Tuning a minibinder against a RidA family protein

The target was a RidA family protein from Bacteroidota. Its site was a mostly helical surface, flanked by loops, that mixed charged, polar and hydrophobic side chains.

Target sequence: MKRTIRASQDNSSGTPFTPGVEAGGFVFISGQICQVFNTVTLRKDNITMETTQVMENLGAVLKGADLGYEHLVKCTIYITNLQYYAEVNRVYQTYFTVGDPPARETLGVKDLPRGVNVMISAIAYKG

Starting binder, 63 residues: GRSRITDEDIREIAKNIDNMQIYYEGNKIVLEYYETGEKLVFDVKDADEFLEIQRRIRAAAAQ

Folding the sequences together gives this model.
Amino acid sequence: MKRTIRASQDNSSGTPFTPGVEAGGFVFISGQICQVFNTVTLRKDNITMETTQVMENLGAVLKGADLGYEHLVKCTIYITNLQYYAEVNRVYQTYFTVGDPPARETLGVKDLPRGVNVMISAIAYKG
Amino acid sequence: GRSRITDEDIREIAKNIDNMQIYYEGNKIVLEYYETGEKLVFDVKDADEFLEIQRRIRAAAAQ
């Protein structure tokens, strides 16, 4: 059976998607953008700020399943301009200090929801 | 003042990092507790220092 996973502070009610879905020991995490919890604010003044908020939101969903960044097995990174790639990596890597980072792919895309520049979706494994 | 983060601050933050959010705003690192909204705020020189402090917090949390 599948189970809904949410960050305890998540304000996403009424959306047509679920922040996380647990099934068979895996958690499938919807694409996270730079929205601040309990607000409509997007932290996107610069790529460092934006990517940090994306990673923090990802962590909050993981915490809702009693998991951490170390349980991630796959991340997919969407960016709207390849010029952001290096800075996204600089931020991203600070979250993987133990063991091997997850499998990963990065795609350049034309647009992302709400006009953001970075979105990350992920899969975690409870193990 | 006490505007710059210390090694002791980093150790204490690391113990609580799962209960707080980190963000970078205007030459500051901000750590905000999810439940209460309480904030710890420290000055940083730039994004490089912010990221190094974040790396240190995450490393300390992993032990």
């Amino acid at each position: 059976m599948k189970r809904t996973i949410r960050a305890s502070q998540d304000n996403s009610s009424g959306t047509p998607f679920t922040p996380g879905v647990e099934a068979g020991g895996f958690v499938f995490i919807s694409g996270q953008i730079c929205q601040v919890f309990n607000t409509v604010t997007l932290r996107k003044d610069n790529i460092t700020m934006e990517t940090t908020q994306v990673m923090e939101n990802l962590g909050a969903v993981l915490k809702g399943a009693d998991l951490g960044y170390e349980h991630l097995v796959k991340c997919t990174i969407y960016i709207t301009n390849l010029q952001y790639y290096a800075e996204v990596n600089r931020v991203y890597q600070t979250y993987f200090t133990v063991g091997d980072p997850p499998a990963r792919e990065t795609l350049g895309v034309k647009d992302l929801p709400r006009g953001v520049n970075v979105m990350i979706s992920a899969i975690a494994y409870k193990g | 003042g006490r505007s710059r983060i210390t090694d002791e601050d980093i150790r204490e933050i690391a113990k609580n990092i799962d209960n707080m959010q980190i963000y970078y705003e205007g030459n500051k690192i901000v750590l905000e507790y999810y439940e209460t909204g309480e904030k710890l705020v420290f000055d940083v020189k730039d994004a490089d220092e912010f990221l190094e402090i974040q790396r240190r917090i995450r490393a300390a949390a992993a032990q």

All structures and outcomes here were computed, and none was measured. The binder met the target mainly through its first strand and second helix. Each mutant was built on the best design so far, called the reference, and compared with it.

The first mutant had glutamate in place of Arg58 and valine in place of Ala59, both in the second helix. Arg58 had formed a salt bridge with target Glu56 and rested on Tyr95, while Ala59 grazed Thr97. Predicted binding trailed the reference badly, and no reliable pose emerged. Facing Glu56 with another acid was a likely cause, though valine's share was unknown.

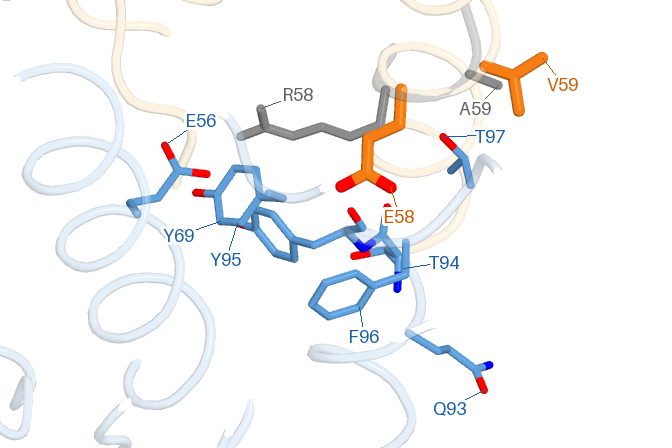
Glu58 and Val59 overlaid on the reference pose near target Glu56, Tyr95 and Thr97, with old side chains gray, new ones orange and target residues blue. Dashes in these pictures mark polar contacts in a single prediction; the discussion ignores those that don't recur across predictions.

Alanine in place of Arg58 altered the same contacts on its own. It was predicted to be very detrimental, leaving the complex unresolved. Simply losing the long, positive side chain was apparently enough.

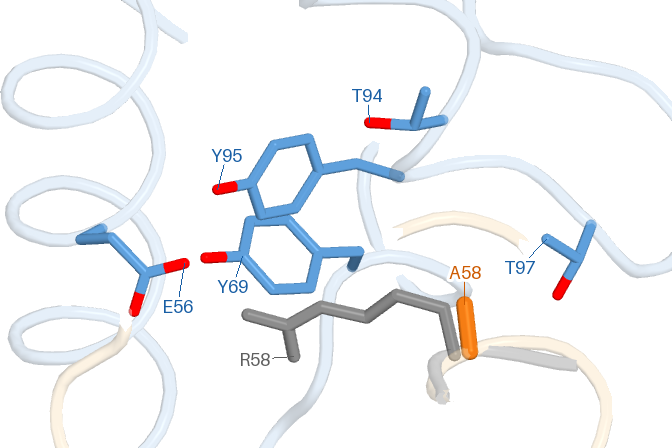
Ala58 overlaid on the reference pose near target Glu56 and Tyr95.

Next came threonine in place of Arg58 with asparagine in place of Gln54, a helix residue hydrogen-bonded to target Thr94 and Tyr95. The target was expected to be bound far worse, with no dependable pose. Losing arginine could explain this, so little was learned about asparagine.

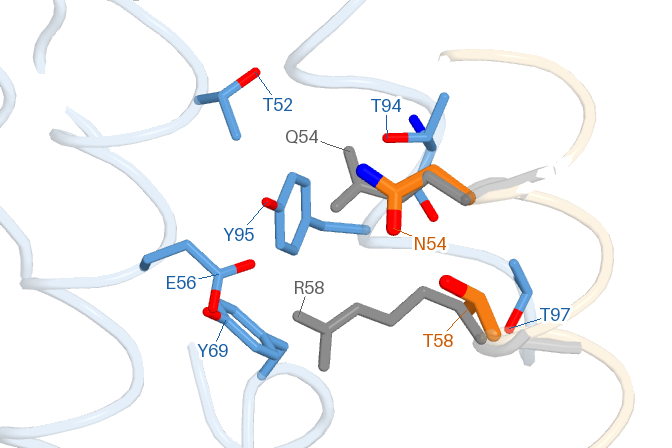
Asn54 and Thr58 overlaid on the reference pose near target Glu56, Thr94 and Tyr95.

Lysine in place of Arg55 changed a helix residue lying against target Thr94. The predicted outcome was essentially no change in affinity, and the reference stood. Lysine kept the contact, probably because it also has a long aliphatic stem.

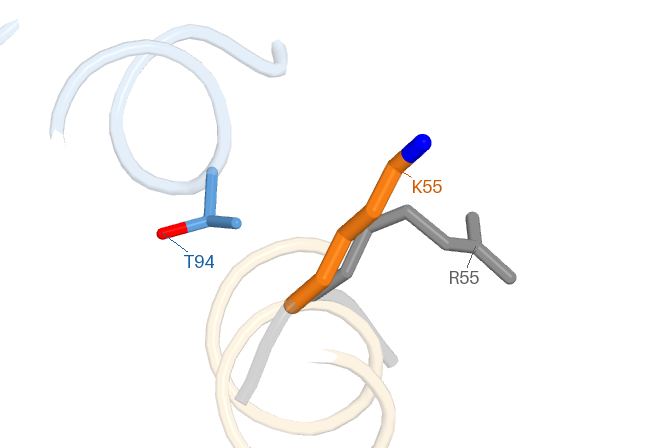
Lys55 beside target Thr94.

Leucine in place of Gln54 and glutamate in place of Arg55 altered both of these neighbors of target Thr94. The prediction flagged a loss of affinity. Both still touched Thr94, but leucine could not make glutamine's hydrogen bonds, and binder Gln21 lost its bond to target Gln53. Either those losses or the charge reversal could have been responsible.

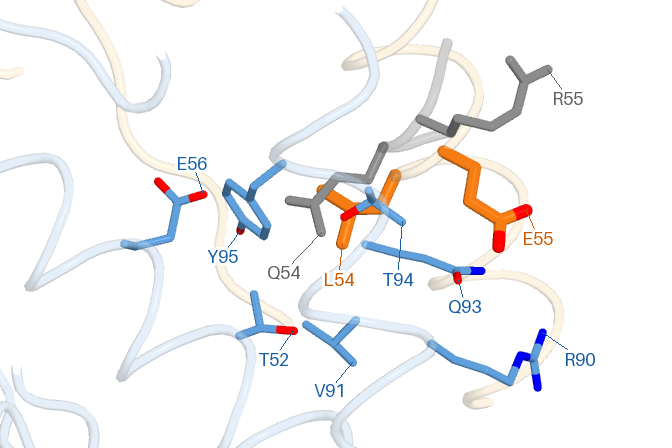
Leu54 and Glu55 near target Arg90, Thr94 and Tyr95.

Another mutant combined leucine in place of Arg55 with tryptophan in place of Phe50, which had sat against target Thr48 and Thr52. The pair appeared to impair modelled binding. Leucine still met Thr94, and tryptophan hydrogen-bonded to Thr52, but both Trp50 and binder Leu51 came off Thr48, and the first strand's contacts shifted. The larger ring may have fitted poorly, though it was not tested alone.

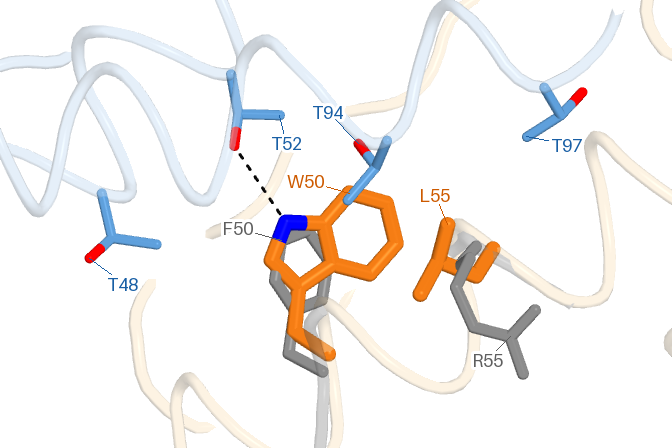
Trp50 and Leu55 near target Thr48, Thr52 and Thr94.

Tyrosine in place of Phe50 was paired with phenylalanine in place of Tyr34, a loop residue touching target Gln9. Predicted binding fell far behind the reference, with no trustworthy pose. Adding one hydroxyl and removing another were small changes, and the contacts did not reveal which mattered.

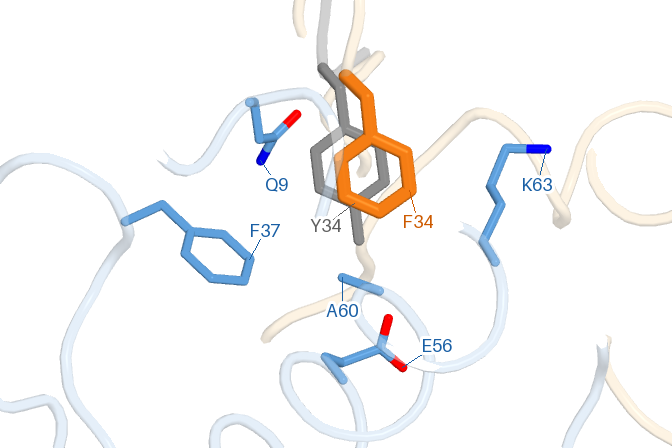
Phe34 near target Gln9 and Phe37.

Histidine in place of Ala59, at the edge of target Thr97, came with asparagine in place of Gln21. That strand residue had hydrogen-bonded to target Arg43 and Gln53 and leaned on Glu56. The pair was predicted to be beneficial and became the reference. Asn21 kept only the Gln53 bond, while His59 settled against Thr97. Binder Asp18 and Glu32 gained salt bridges to target Lys63 and Arg43, respectively. The shorter amide may have freed Arg43, but neither mutation could be credited alone.

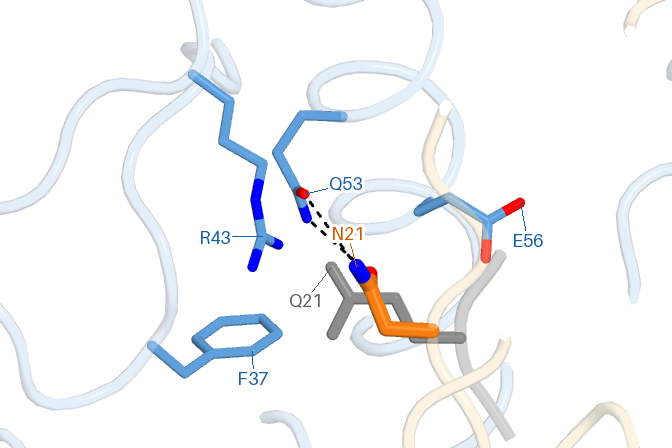
Asn21 near target Arg43, Gln53 and Glu56.

Alanine in place of Tyr24 shortened a strand residue that lay on target Thr48. The target was expected to be bound much worse, and the pose became uncertain. The ring probably covered Thr48, supported the binder's own fold, or both.

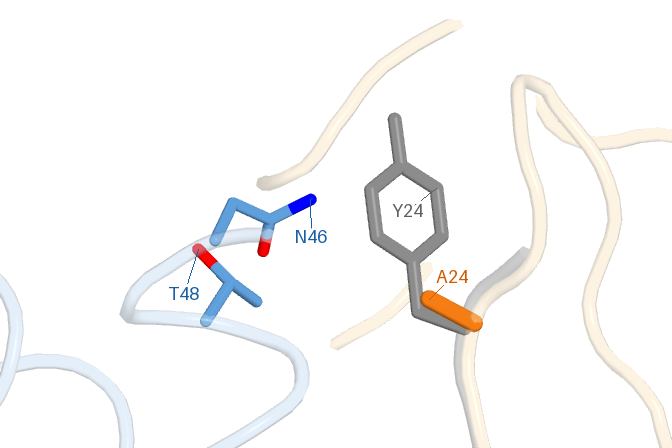
Ala24 near target Asn46 and Thr48.

Aspartate in place of Asn21, the partner of target Gln53, was combined with isoleucine in place of Glu32, the second-strand partner of Arg43. The predicted outcome was a large loss of affinity, without a credible pose. Isoleucine could not form the salt bridge, and aspartate brought negative charge near target Glu56; either might have hurt.

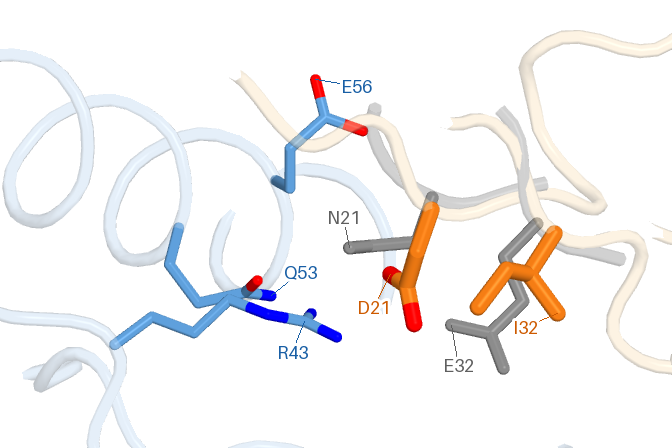
Asp21 and Ile32 overlaid on the reference pose near target Arg43, Gln53 and Glu56.

Phenylalanine in place of Ile22 enlarged a strand residue that touched target Glu56 and hydrogen-bonded to it through the backbone. The prediction flagged a severe loss of affinity. The ring still met Glu56, but the backbone bond vanished, and new hydrogen bonds from binder Tyr23, Tyr34 and Gln54 did not compensate. The bulk may have displaced the strand.

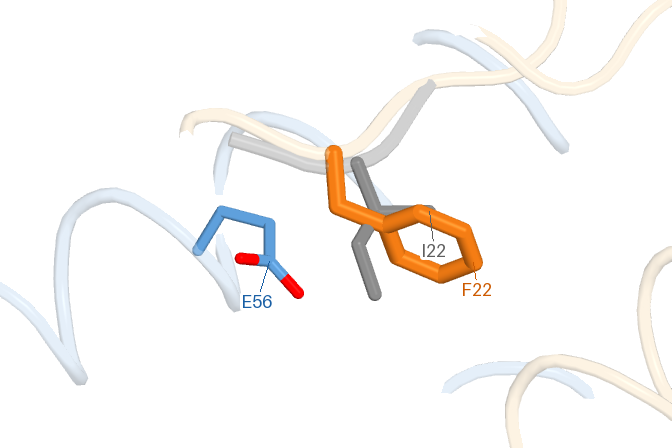
Phe22 beside target Glu56.

Valine in place of Ile22 made the same residue smaller. It appeared to improve modelled binding and was carried forward. Both the backbone bond and the packing against Glu56 survived. Binder Asn19 replaced Asp18 as the partner of target Lys63, Glu32 lost its salt bridge, and Gln54 touched Thr94 without hydrogen-bonding to it. These exchanges did not clearly explain the gain, but a compact, branched side chain probably seated the strand well.

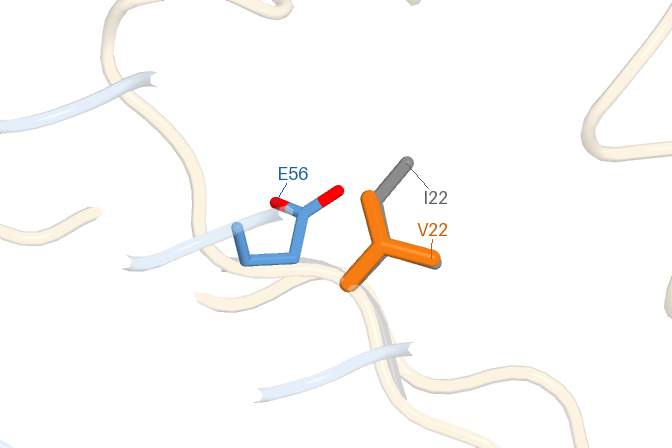
Val22 beside target Glu56.

Arginine in place of Tyr34, next to target Gln9, came with glutamate in place of Ala47, which only brushed Thr48 and Arg90. Predicted binding was far below that of the reference. Arg34 moved to Phe37 and Glu47 hydrogen-bonded to Thr48, but the binder lost the Val22 backbone bond, the Tyr24 contact and the Asn19 bond. The new contacts seemed to come at the expense of the strand's position.

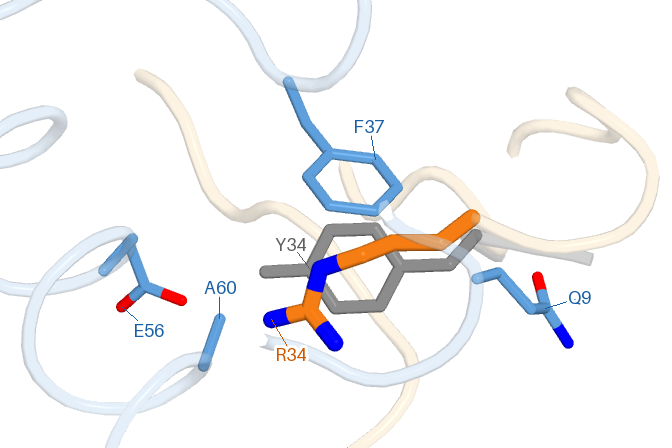
Arg34 near target Gln9 and Phe37.

Alanine in place of Tyr24, still lying on target Thr48, was then tried in the Val22 background. It was again predicted to be very detrimental, with no settled pose, reinforcing the case for the ring.

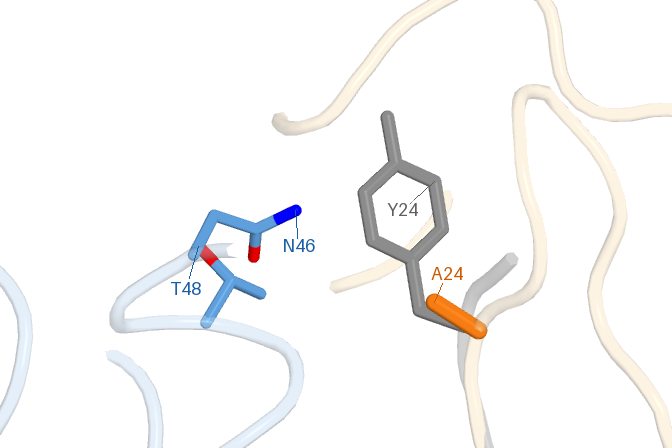
Ala24 overlaid on the reference pose near target Asn46 and Thr48.

Asparagine in place of Gln54 returned, now with aspartate in place of Glu35, a loop residue without steady target contact. Gln54 had touched target Thr94 and hydrogen-bonded to Tyr95. The target was expected to be bound better, and this mutant became the reference. Asn54 kept the Tyr95 bond while leaving Thr94, and Asp18 took Lys63 back from Asn19. Asp35 made no steady contact, so the shorter amide was the likelier contributor, although it was not isolated. This also pointed to Arg58 as the problem in the earlier Asn54 mutant.

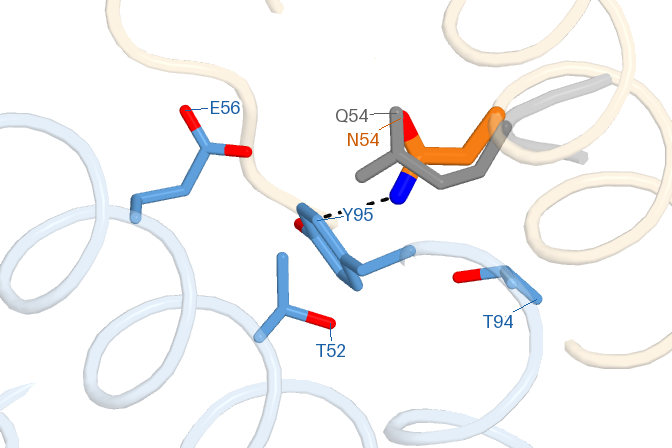
Asn54 near target Thr94 and Tyr95.

Tryptophan in place of Tyr34 put a larger ring beside target Gln9. The predicted outcome was a loss of affinity. Tryptophan kept Gln9 and also reached Phe37, so the contacts did not explain the decline.

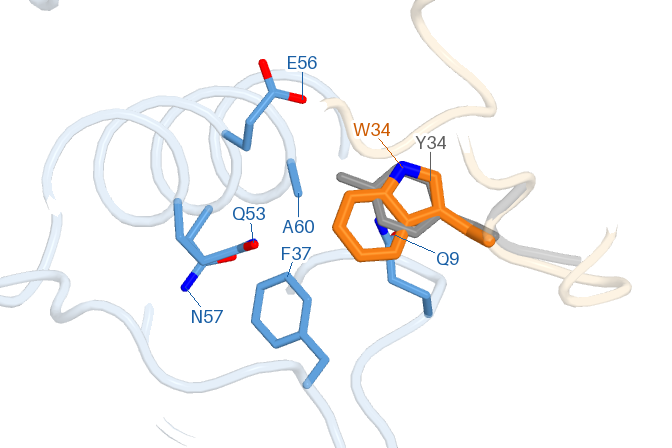
Trp34 near target Gln9 and Phe37.

Glycine in place of Asn54 removed the side chain bonded to target Tyr95. The prediction flagged a steep loss of affinity and gave no convincing pose. Besides forfeiting the bond, glycine may have loosened the helix.

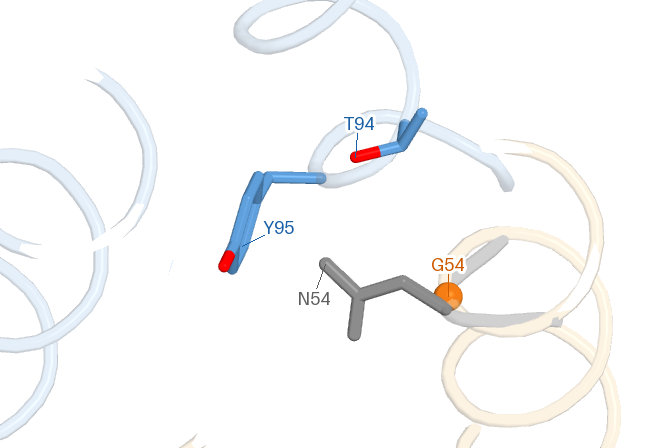
Gly54 overlaid on the reference pose near target Thr94 and Tyr95.

Arginine in place of Asp48 reversed the charge of a helix residue salt-bridged to target Arg90. It appeared to impair modelled binding. The arginines ended up close together, presumably exchanging attraction for repulsion.

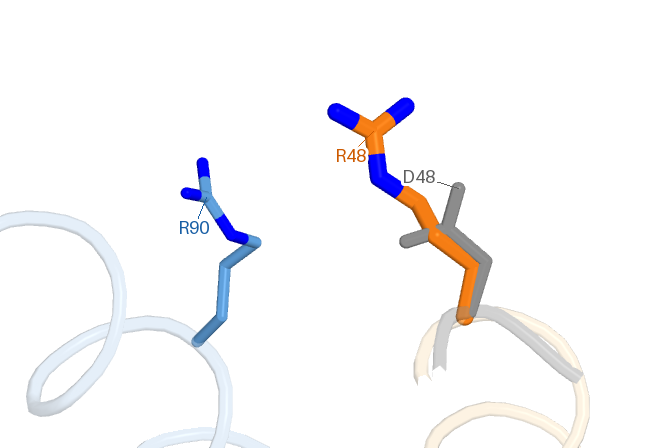
Arg48 beside target Arg90.

The best design overall carried Asn21, Val22, Asp35, Asn54 and His59. It was predicted to bind far better than the start, with a confidently modelled interface in which Glu32 again paired with target Arg43.

Final binder: GRSRITDEDIREIAKNIDNMNVYYEGNKIVLEYYDTGEKLVFDVKDADEFLEINRRIRHAAAQ

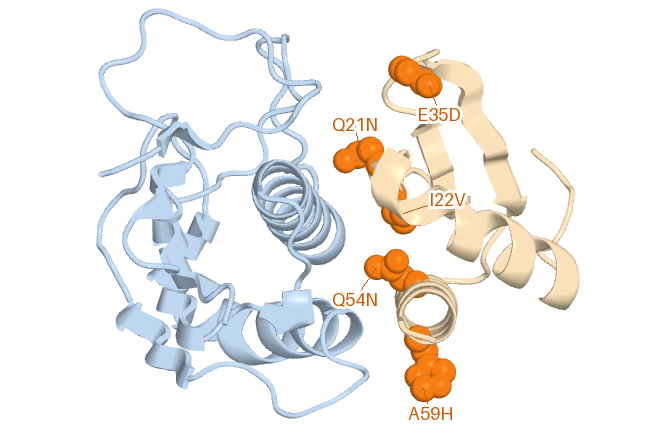
The final complex, with the target pale blue, the binder pale orange and side chains that differ from the start as orange spheres.

The predictions favored a binder that engaged target Glu56 with both Arg58 and the backbone of a compact Val22. They favored an acid at binder position 48 facing Arg90, an amide at 54 bonded to Tyr95, and Tyr24 over Thr48, with Phe50 and Leu51 packed alongside. Asn21 at target Gln53, His59 at Thr97, and acids facing Arg43 and Lys63 accompanied the best design, with less direct evidence. Binder position 55 accepted arginine or lysine, while no mutant replacing Tyr34 matched its reference. The predictions argued against replacing Arg58, stripping the side chain at 24 or 54, adding bulk at 22 or 34, and facing target Arg90 with positive charge.